Two helices on a lysine-rich surface: a question-and-answer tutorial

The surface that the binder covers on this target is mostly helical, studded with positively charged lysines and lined between them with tyrosines and other hydrophobic side chains. The target is hemagglutinin from Capnocytophaga, possibly one domain of it. The binder is a 65-residue miniprotein that lays two helices, joined by a loop, against that surface.

Target sequence: MAKQMTFKQEHYTAVADFIAVSFERDLSDFSQTFKTMNDSYLEKFKQAIETAKNSVSATELRMQQKETTKNLYEKAKELSNIVLLLKKYAKRANVDVSMLQETANQLRAKNVETPIKTLRDALPYLTSAANKMEDMPDNFLDKILPLITSLENLNTEQNRLMNEGKKISNERKPIYKNLYKYISEIADAGKIIYKDSYKKSEYTISKILARVQSKVKDLKEKE
Starting binder sequence: SRKRREKFAEFLKEFLKVFQQFVEDFKEVNSDDGDPDDDDEEIFELFLELFADELEDALEEFLEQ

A model of the two together, with the target as the first chain:
Amino acid sequence: MAKQMTFKQEHYTAVADFIAVSFERDLSDFSQTFKTMNDSYLEKFKQAIETAKNSVSATELRMQQKETTKNLYEKAKELSNIVLLLKKYAKRANVDVSMLQETANQLRAKNVETPIKTLRDALPYLTSAANKMEDMPDNFLDKILPLITSLENLNTEQNRLMNEGKKISNERKPIYKNLYKYISEIADAGKIIYKDSYKKSEYTISKILARVQSKVKDLKEKE
Amino acid sequence: SRKRREKFAEFLKEFLKVFQQFVEDFKEVNSDDGDPDDDDEEIFELFLELFADELEDALEEFLEQ
Repeated sequence: MAKQMTFKQEHYTAVADFIAVSFERDLSDFSQTFKTMNDSYLEKFKQAIETAKNSVSATELRMQQKETTKNLYEKAKELSNIVLLLKKYAKRANVDVSMLQETANQLRAKNVETPIKTLRDALPYLTSAANKMEDMPDNFLDKILPLITSLENLNTEQNRLMNEGKKISNERKPIYKNLYKYISEIADAGKIIYKDSYKKSEYTISKILARVQSKVKDLKEKE
Repeated sequence: SRKRREKFAEFLKEFLKVFQQFVEDFKEVNSDDGDPDDDDEEIFELFLELFADELEDALEEFLEQ
């Protein structure tokens, strides 16, 4: 279920939406106390909200990152198990595979680049020694190269998704900070202006977020 | 005074309930890796600033007079 991946944007823009309704209704009170909180300020706040809502969603990218990472580690574990079994065949046959001493542990520790290179470099030697490993099935070594290739592709995809994620994050950070500035300033001002009024709760962040949390719960129950 | 203590206590009770739900929602999104995404962490930190400001304001009101 992907609902949690969009949760943080929905919380942020939903809080802003509630404040915008209250702030627009109460604008004259704000501008009388804080001269710069006028029609121009309101329009900039609305633009900040719209910019945040239109920013590139990271939800699908984050899901792709998690799936690629999961697949990468599953394949690394599979190759680690093959290396462990290979070391047993070699030990029973007195074939030296000390070059693979750390390989299975590296794969289980989610390090794929070094052990892939080690195994690829070792394949000619292992192939030439295969006849000595009498317990090893005839096609056992044939499993290694396809797994190495699969790990290389998954590692490349993981790196591509990471770079794309960094680009999106860098573009969205100033957008979040700009919207935060408006939310914070308006909430502070509203709590001052309406300190003895029922309207204070419309500018109290915890009460606004409670309304957002209740609305999200109601939508989930409808579906 | 007694009235001020009761007002502050009621605020804290509601505040902590909302804050706990927010923290649980953040943890659910990042559960298996333990490493939040930069975007997740940024939004979480900005909300923490809002919560901290609100708590500070409530404390200042409680300590006045």

Every structure and every outcome here is a computer model's opinion of the interface, not a laboratory measurement.

In the starting design, binder helix 2 supplies most of the contacts. Its Ile43, Leu46, Phe47 and Leu50 lie against target Tyr12, Tyr176 and Tyr180, while its acids Asp40, Asp57 and Glu61 pair with target Lys8, Lys191 and Lys200. Glu54 hydrogen-bonds around target Ile205 and Ser206. On helix 1, Val18 and Phe22 meet target Leu209, and Glu14 pairs with Lys207. Each trial below changes the working design, which is the best one so far.

Q: Trial 1 alters the beginning of helix 2 in the starting design. Is the Asp38Thr/Asp39Trp variant worth pursuing for binding?

A: No, it is predicted to bind worse. Asp38 only grazes target Ser169 and Lys173, but Asp39 hydrogen-bonds to Ser169. With both mutations the model no longer settles on a reliable placement, so no new contacts can be read. One plausible reason is that two negative charges disappear from a spot beside a lysine. The working design stays as it is.

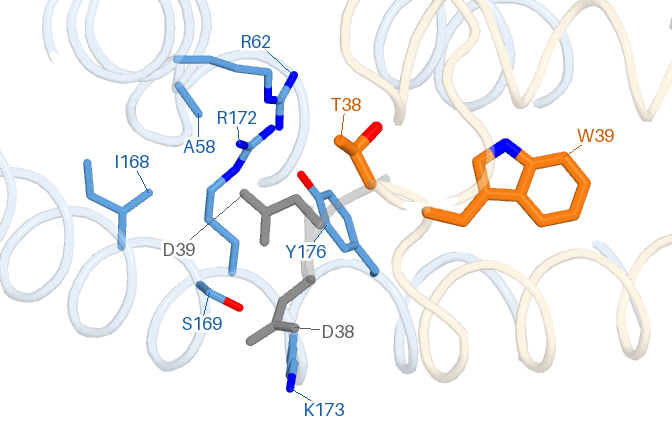
Asp38Thr/Asp39Trp laid onto the earlier design's pose, with old side chains gray, new ones orange, and target residues including Arg62, Ser169, Lys173 and Tyr176 blue. In every panel, a dashed line is a polar contact in that particular model; a bond that most other predictions lack is treated as absent in the text.

Q: Trial 2 changes the loop and the first turns of helix 2. Does the Asp37Asn/Glu42Met/Ile43Ala variant outperform the working design at binding?

A: No, the two are predicted to perform about alike. Asn37 now touches target Arg62, and Met42 lies against Lys173 and Tyr176, where Glu42 had little hold. Ala43 gives up Tyr176 and meets Lys8 instead. The whole pose shifts, and binder Glu49 gains a hydrogen bond to Tyr180. Perhaps the new contacts offset the smaller side chain at 43. The starting design remains the working design.

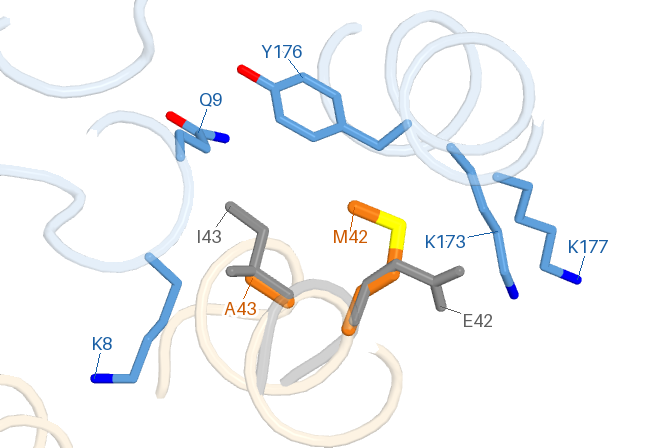
Glu42Met and Ile43Ala beside target residues Lys8, Lys173, Tyr176 and Lys177.

Q: Trial 3 moves to the later part of helix 1. What happens to predicted affinity with Asp25Lys/Phe26Trp?

A: Predicted affinity holds about steady. Lys25 touches target Phe7 just as Asp25 did, and Trp26 now covers Lys8, where Phe26 had no lasting contact. Elsewhere, binder Asp40 hydrogen-bonds to Thr6, Phe44 reaches Lys8 and Leu50 reaches Tyr12, but Val18 loses Ala210 and Gln21 loses Gln213. A likely reading is that gains and losses cancel, with the added positive charge a poor match for a lysine-rich surface. Neither mutation is kept.

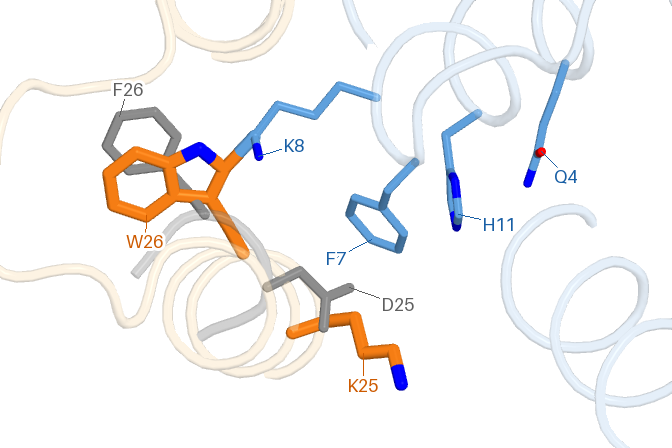
Asp25Lys and Phe26Trp beside target residues Gln4, Phe7, Lys8 and His11.

Q: Trial 4 changes the end of helix 1 and two places on helix 2. Is the Val29Ser/Glu42Met/Asp53Glu variant worth pursuing for binding?

A: Yes, it is predicted to bind far better. Ser29 touches target Phe7, where Val29 merely brushed Lys8. Met42 lies against Lys173 and Tyr176, and Glu53 gains a hydrogen bond to Ser184 that Asp53 lacked. Binder Asp40 and Ile43 also reach Phe7. Met42 probably suits its site because a hydrophobic side chain can rest on a tyrosine ring, but the three mutations arrive together and none can claim the gain. All three join the working design.

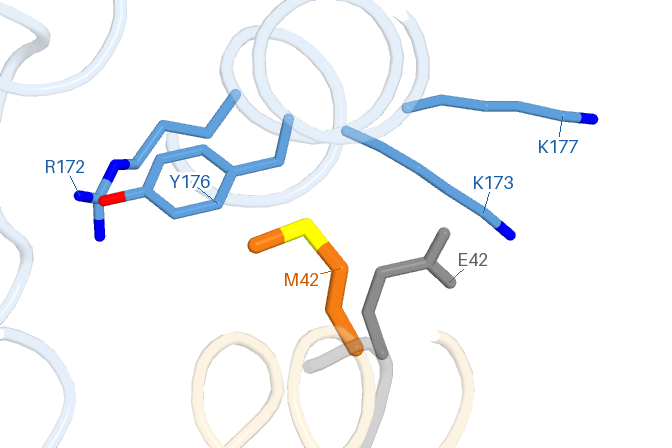
Glu42Met beside target residues Arg172, Lys173, Tyr176 and Lys177.

Q: Trial 5 makes two conservative swaps, one on each helix. Does the Glu14Asp/Glu54Gln variant outperform the working design at binding?

A: No, it is predicted to underperform by a wide margin. Position 14 hardly meets target Lys207 either before or after. Gln54 keeps its packing on Thr204, Ile205 and Ser206 and its hydrogen bonds to Ser206, but loses the one to the backbone of Ile205. The missing negative charge at 54 may matter on so basic a surface, though these small contact changes do not account for so large a drop. Both mutations are dropped.

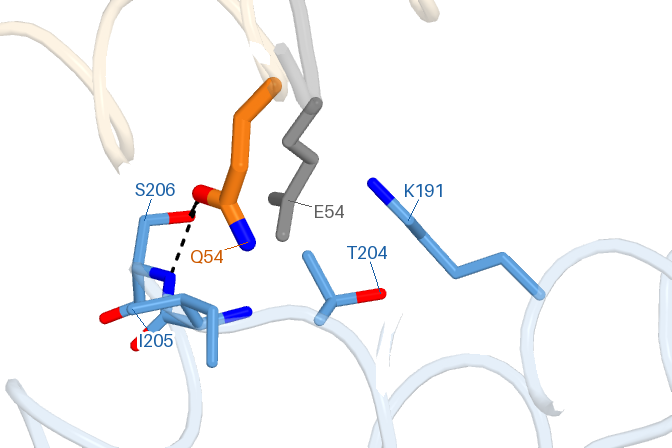
Glu54Gln beside target residues Lys191, Thr204, Ile205 and Ser206.

Q: Trial 6 changes three positions along the second half of helix 2. How does predicted affinity respond to Leu50Gln/Glu54Phe/Glu61Asp?

A: Predicted affinity falls steeply. In the working design Leu50 nestles among target Tyr180, Ile183, Ser184 and Ile205, Glu54 hydrogen-bonds around Ile205 and Ser206, and Glu61 pairs with Lys200. The variant has no dependable placement to compare. A polar glutamine is probably a poor replacement for leucine in such hydrophobic surroundings, but the three effects cannot be separated. The working design is unchanged.

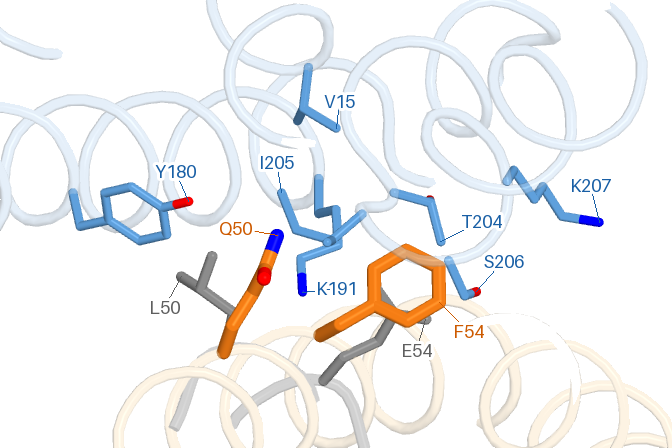
Leu50Gln and Glu54Phe laid onto the earlier design's pose, beside target residues Tyr180, Lys191, Ile205 and Ser206.

Q: Trial 7 touches the loop and the start of helix 2. Is the Asp37Glu/Ile43His variant worth pursuing for binding?

A: No, it is predicted to bind far worse. Asp37 holds target Arg62 through a salt bridge, and Ile43 sits against Phe7, Tyr12 and Tyr176. The model cannot place the variant reliably. Glu37 keeps the charge, so the likelier problem is a more polar histidine among aromatic rings, although the pair is not tested apart. Neither mutation is carried forward.

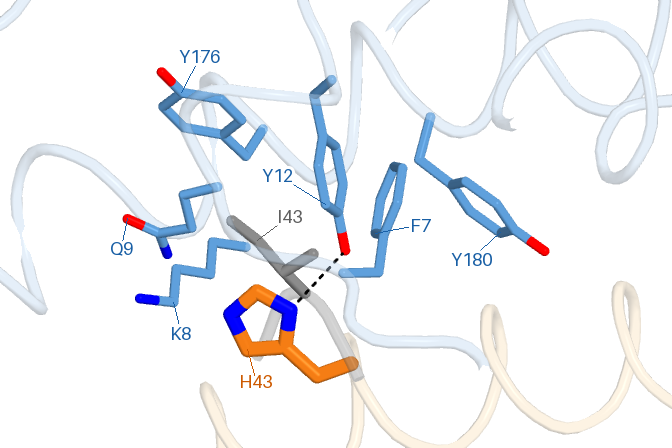
Ile43His beside target residues Phe7, Tyr12, Tyr176 and Tyr180.

Q: Trial 8 changes two hydrophobic residues and an acid on helix 2. Does the Ile43Val/Leu46Ile/Glu61His variant outperform the working design at binding?

A: No, it is predicted to underperform badly. Ile43 meets target Phe7, Tyr12 and Tyr176, Leu46 meets Tyr176 and Tyr180, and Glu61 pairs with Lys200. None of these contacts can be traced in the variant, whose placement is uncertain. Histidine lacks glutamate's negative charge opposite Lys200, which may contribute, but the share of each mutation is unknown. The working design stands.

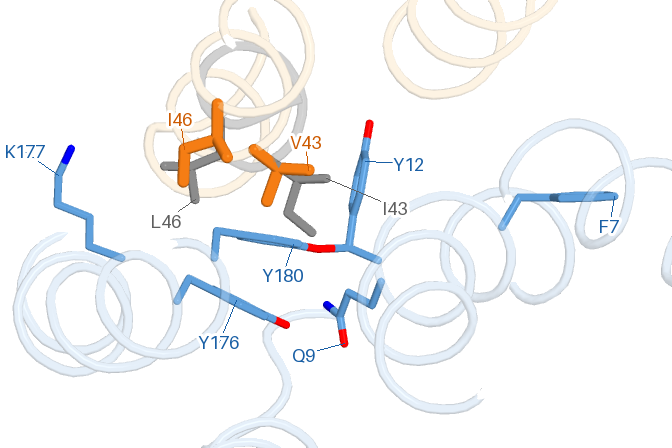
Ile43Val and Leu46Ile beside target residues Phe7, Tyr12, Tyr176 and Tyr180.

Q: Trial 9 combines a helix 1 change with two where the loop meets helix 2. What happens to predicted affinity with Phe22Leu/Asp37Glu/Asp38Phe?

A: Predicted affinity falls sharply. Before the change, Phe22 touches target Phe7, Asp37 forms its salt bridge with Arg62, and Asp38 rests on Ser169. Afterwards the model commits to no arrangement. A large, hydrophobic phenylalanine may fit badly at 38, where a small acid sat beside a polar serine, yet nothing here isolates it. All three mutations are set aside.

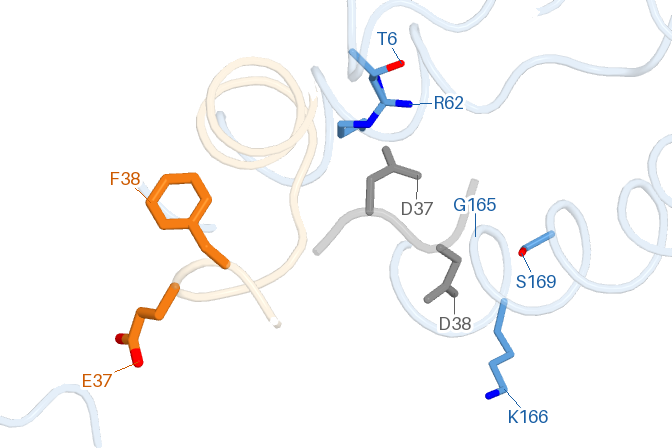
Asp37Glu and Asp38Phe laid onto the earlier design's pose, beside target residues Arg62, Gly165, Lys166 and Ser169.

Q: Trial 10 changes one residue on helix 1 and two on helix 2. Is the Phe11Leu/Asp39Glu/Phe47Val variant worth pursuing for binding?

A: No, it is predicted to bind far worse. Glu39 actually adds a salt bridge to target Lys8 while keeping the one to Arg172. Phe11 only brushed Ser206, and Leu11 has no steady contact. At 47, phenylalanine packs against Tyr12, Val15 and Ile205, whereas valine just skims Tyr12 and Leu209. Valine's small size may leave that space underfilled. An extra charge pair does not rescue the set, and the working design is kept.

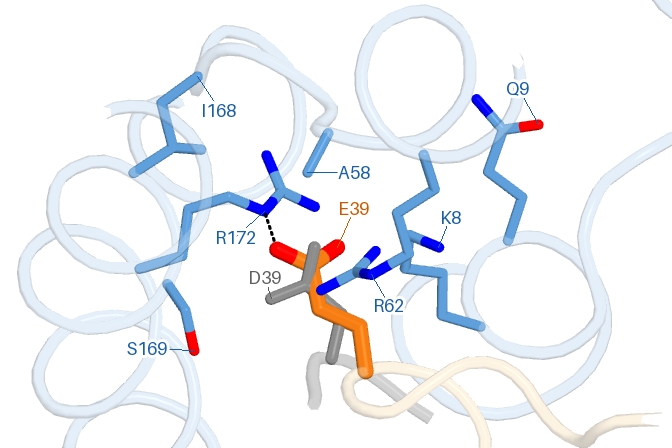
Asp39Glu beside target residues Lys8, Arg62, Ser169 and Arg172.

Q: Trial 11 changes two positions on helix 1. Does the Ala9Glu/Val18Ala variant outperform the working design at binding?

A: No, it is predicted to underperform. Position 9 has no steady contact with either residue. Val18 packs on target Ser206, Leu209 and Ala210, and its backbone hydrogen-bonds to Gln213; Ala18 retains only Ser206. Binder Lys7 also ends up near target Lys200, a pairing of like charges, and Asp40 loses Phe7. Alanine's smaller side chain probably covers less hydrophobic surface. Neither mutation is adopted.

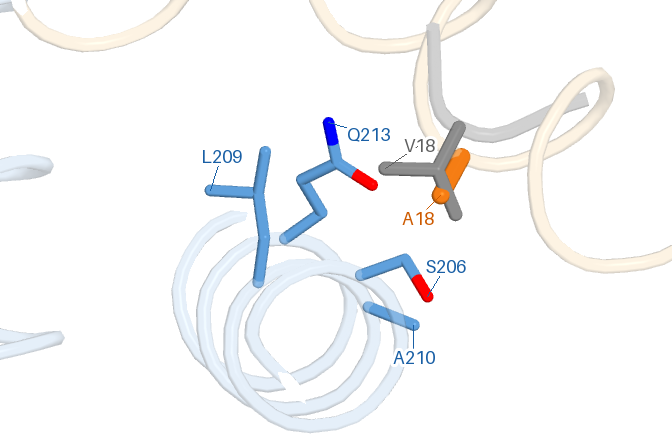
Val18Ala beside target residues Ser206, Leu209, Ala210 and Gln213.

Q: Trial 12 changes three positions on helix 2. How does predicted affinity respond to Ile43Val/Phe47Met/Glu64Arg?

A: Predicted affinity drops a long way. Ile43 and Phe47 both pack around target Tyr12 in the working design, while Glu64 has no steady contact. The variant yields no trustworthy placement. Valine and methionine are still hydrophobic, so polarity at those sites is not the explanation; a positive arginine facing a lysine-rich surface could be part of it. The working design does not change.

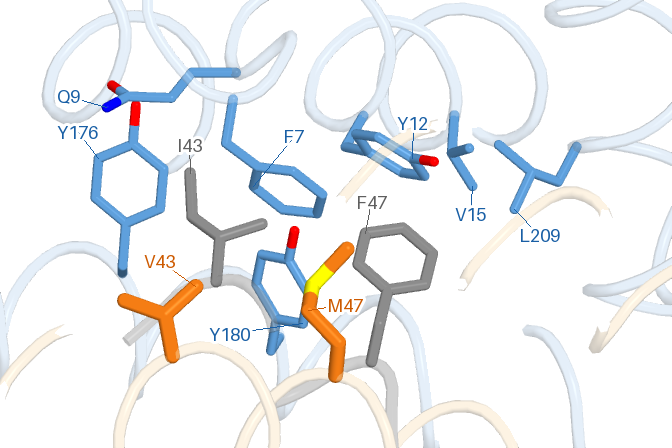
Ile43Val and Phe47Met laid onto the earlier design's pose, beside target residues Phe7, Tyr12, Val15 and Tyr176.

Q: Trial 13 changes three positions in the first half of helix 2. Is the Asp38Pro/Ile43Asn/Phe47Leu variant worth pursuing for binding?

A: No, it is predicted to bind far worse. The contacts at stake are Asp38 on target Ser169, Ile43 on Phe7, Tyr12 and Tyr176, and Phe47 on Tyr12, Val15 and Ile205. The model finds no stable answer for where their replacements go. Asparagine's polar side chain is a likely mismatch for the aromatic surroundings of 43. The mutations are not kept.

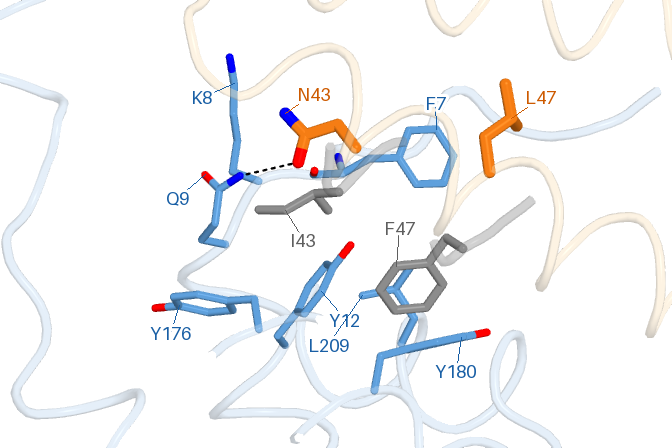
Ile43Asn and Phe47Leu beside target residues Phe7, Tyr12, Tyr176 and Leu209.

Q: Trial 14 repeats two of those mutations and leaves Ile43 in place. Does the Asp38Pro/Phe47Leu variant outperform the working design at binding?

A: Yes, it is predicted to outperform it. Pro38 has only light contact with target Arg62 and Ser169. Leu47 keeps Tyr12 and gains His11 while giving up Val15 and Ile205. Binder Asp32 now forms a salt bridge with Lys66, an opposite-charge pairing that may help. Since the previous variant differs only by Asn43, that asparagine is what spoils it in this setting. Pro38 and Leu47 enter the working design together, their separate shares unknown.

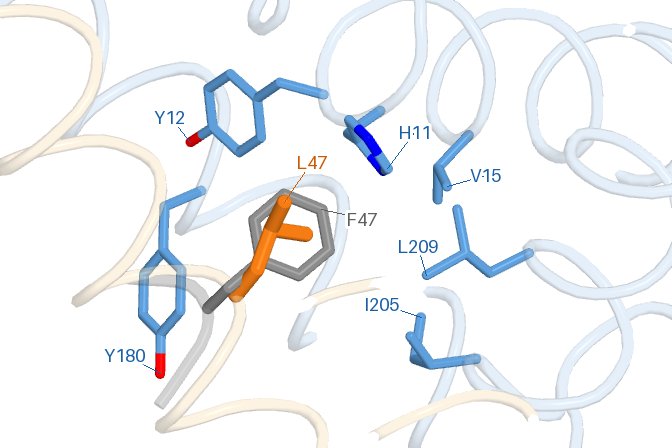
Phe47Leu beside target residues His11, Tyr12, Val15 and Ile205.

Q: Trial 15 changes the end of helix 1 and the loop. What happens to predicted affinity with Glu28Ala/Asp35Phe?

A: Predicted affinity stays about level. Position 28 has no steady contact before or after. Asp35 loses its backbone hydrogen bond to target Arg62, while Phe35 packs on Gln65, Gln158 and Met162. Pro38 gains Gly165 and a backbone hydrogen bond to Ser169, and Asp39 gains a hydrogen bond to Tyr176, but Asp32 lets go of Lys66. The new hydrophobic contact probably just pays for the lost charge pair. The working design stays put.

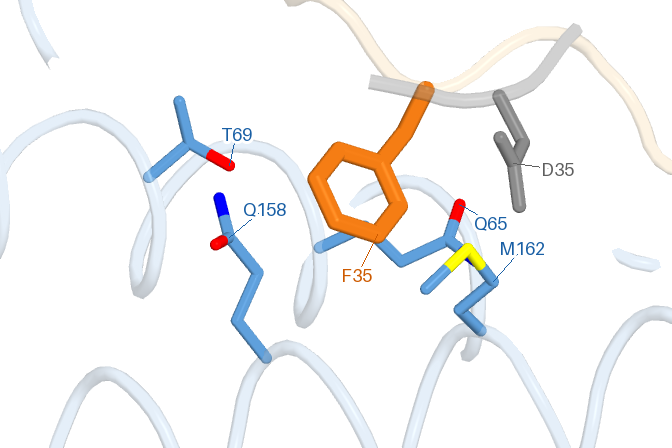
Asp35Phe, with the old binder laid onto the new pose, beside target residues Gln65, Thr69, Gln158 and Met162.

Q: Trial 16 changes two positions on helix 2. Is the Leu46Met/Glu54Tyr variant worth pursuing for binding?

A: No, it is predicted to bind far worse. Leu46 lies on target Tyr176 and Tyr180, and Glu54 hydrogen-bonds to Ser206 and to the backbones of Ile205 and Ser206. The variant's placement is too uncertain to show what replaces them. Tyrosine, like the glutamine and phenylalanine tried earlier at 54, lacks glutamate's negative charge, a plausible common weakness. Both mutations are rejected.

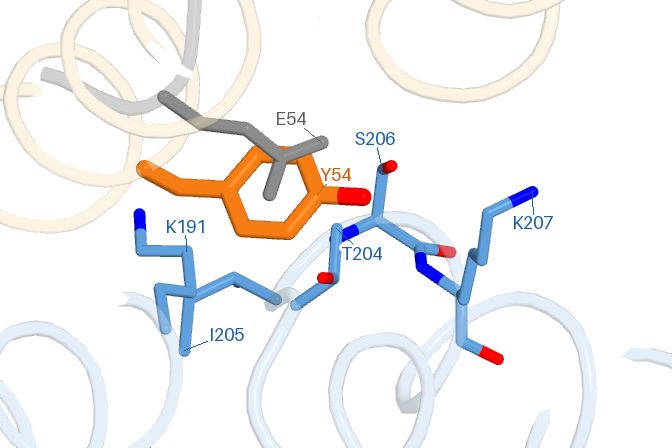
Glu54Tyr laid onto the earlier design's pose, beside target residues Lys191, Thr204, Ile205 and Ser206.

Q: Trial 17 trims two phenylalanines and removes a charge. Does the Phe22Leu/Glu28Ala/Phe51Leu variant outperform the working design at binding?

A: Yes, it is predicted to outperform it. Leu22 keeps target Phe7 but loses Leu209; Leu51 holds both Ser206 and Leu209, as Phe51 did; position 28 still has no steady contact. Binder Asp33 gains a salt bridge with Lys110, and Asp39 a hydrogen bond to Tyr176. Against that, Asp25 and Glu49 lose hydrogen bonds to His11 and Tyr180, and Leu47 loses His11. The new charge pair may tip the balance, but credit cannot be divided. All three mutations are adopted.

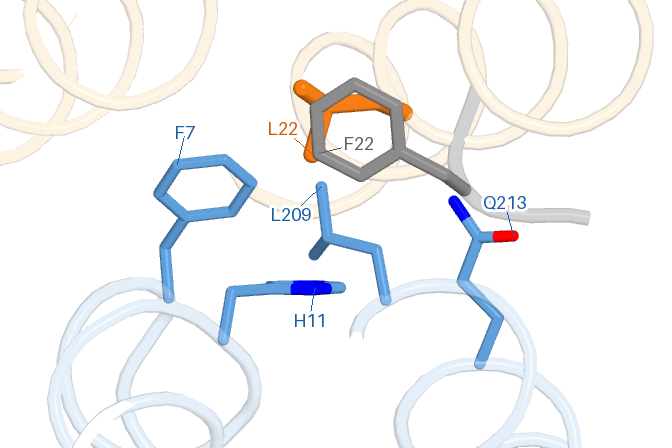
Phe22Leu beside target residues Phe7, His11, Leu209 and Gln213.

This last variant is the best design overall, and it is predicted to bind far better than the starting one. It carries Phe22Leu, Glu28Ala, Val29Ser, Asp38Pro, Glu42Met, Phe47Leu, Phe51Leu and Asp53Glu.

Final binder sequence: SRKRREKFAEFLKEFLKVFQQLVEDFKASNSDDGDPDPDDEMIFELLLELLAEELEDALEEFLEQ

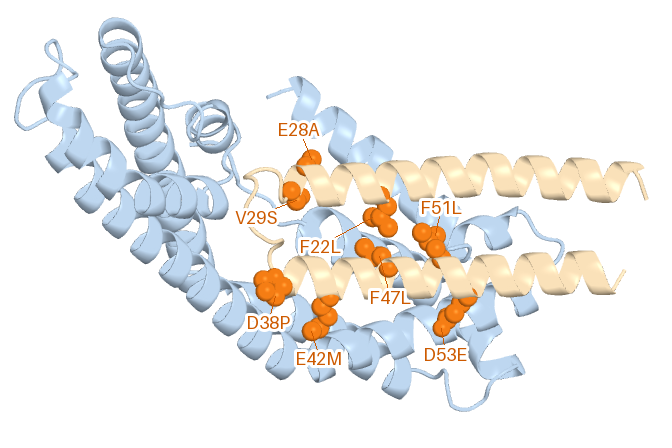
The whole final complex, with the target pale blue, the binder pale orange, and side chains that differ from the start shown as orange spheres.

What does this target want from a binder? The predictions favor a hydrophobic stripe on helix 2, with Ile43, Leu46, Leu47 and Leu50 set against target Phe7, Tyr12, Tyr176 and Tyr180. Position 43 gives the clearest lesson: asparagine there undoes an otherwise improved design. Histidine and valine also appear only in losing sets, though alanine is roughly neutral in the starting design. Leucine at 47 belongs to a winning pair, while valine and methionine there fall in losing sets. On helix 1, valine at 18 looks better than alanine for covering Leu209 and Ala210.

Acids matter where they have a partner. The predictions favor keeping Glu54 near Ile205 and Ser206, since every set that replaces it does far worse, and keeping Asp37 opposite Arg62, with Asp33 reaching Lys110. At 39, aspartate can hydrogen-bond to Tyr176; tryptophan and glutamate there appear only in losing sets. Proline at 38 and methionine at 42 both sit in the final design, but neither is proven alone.

What is best avoided is a polar side chain among the tyrosines, the loss of the acid at 54, and, more tentatively, added positive charge facing so many lysines. Most mutations here travel in company, so these are leanings to test one at a time.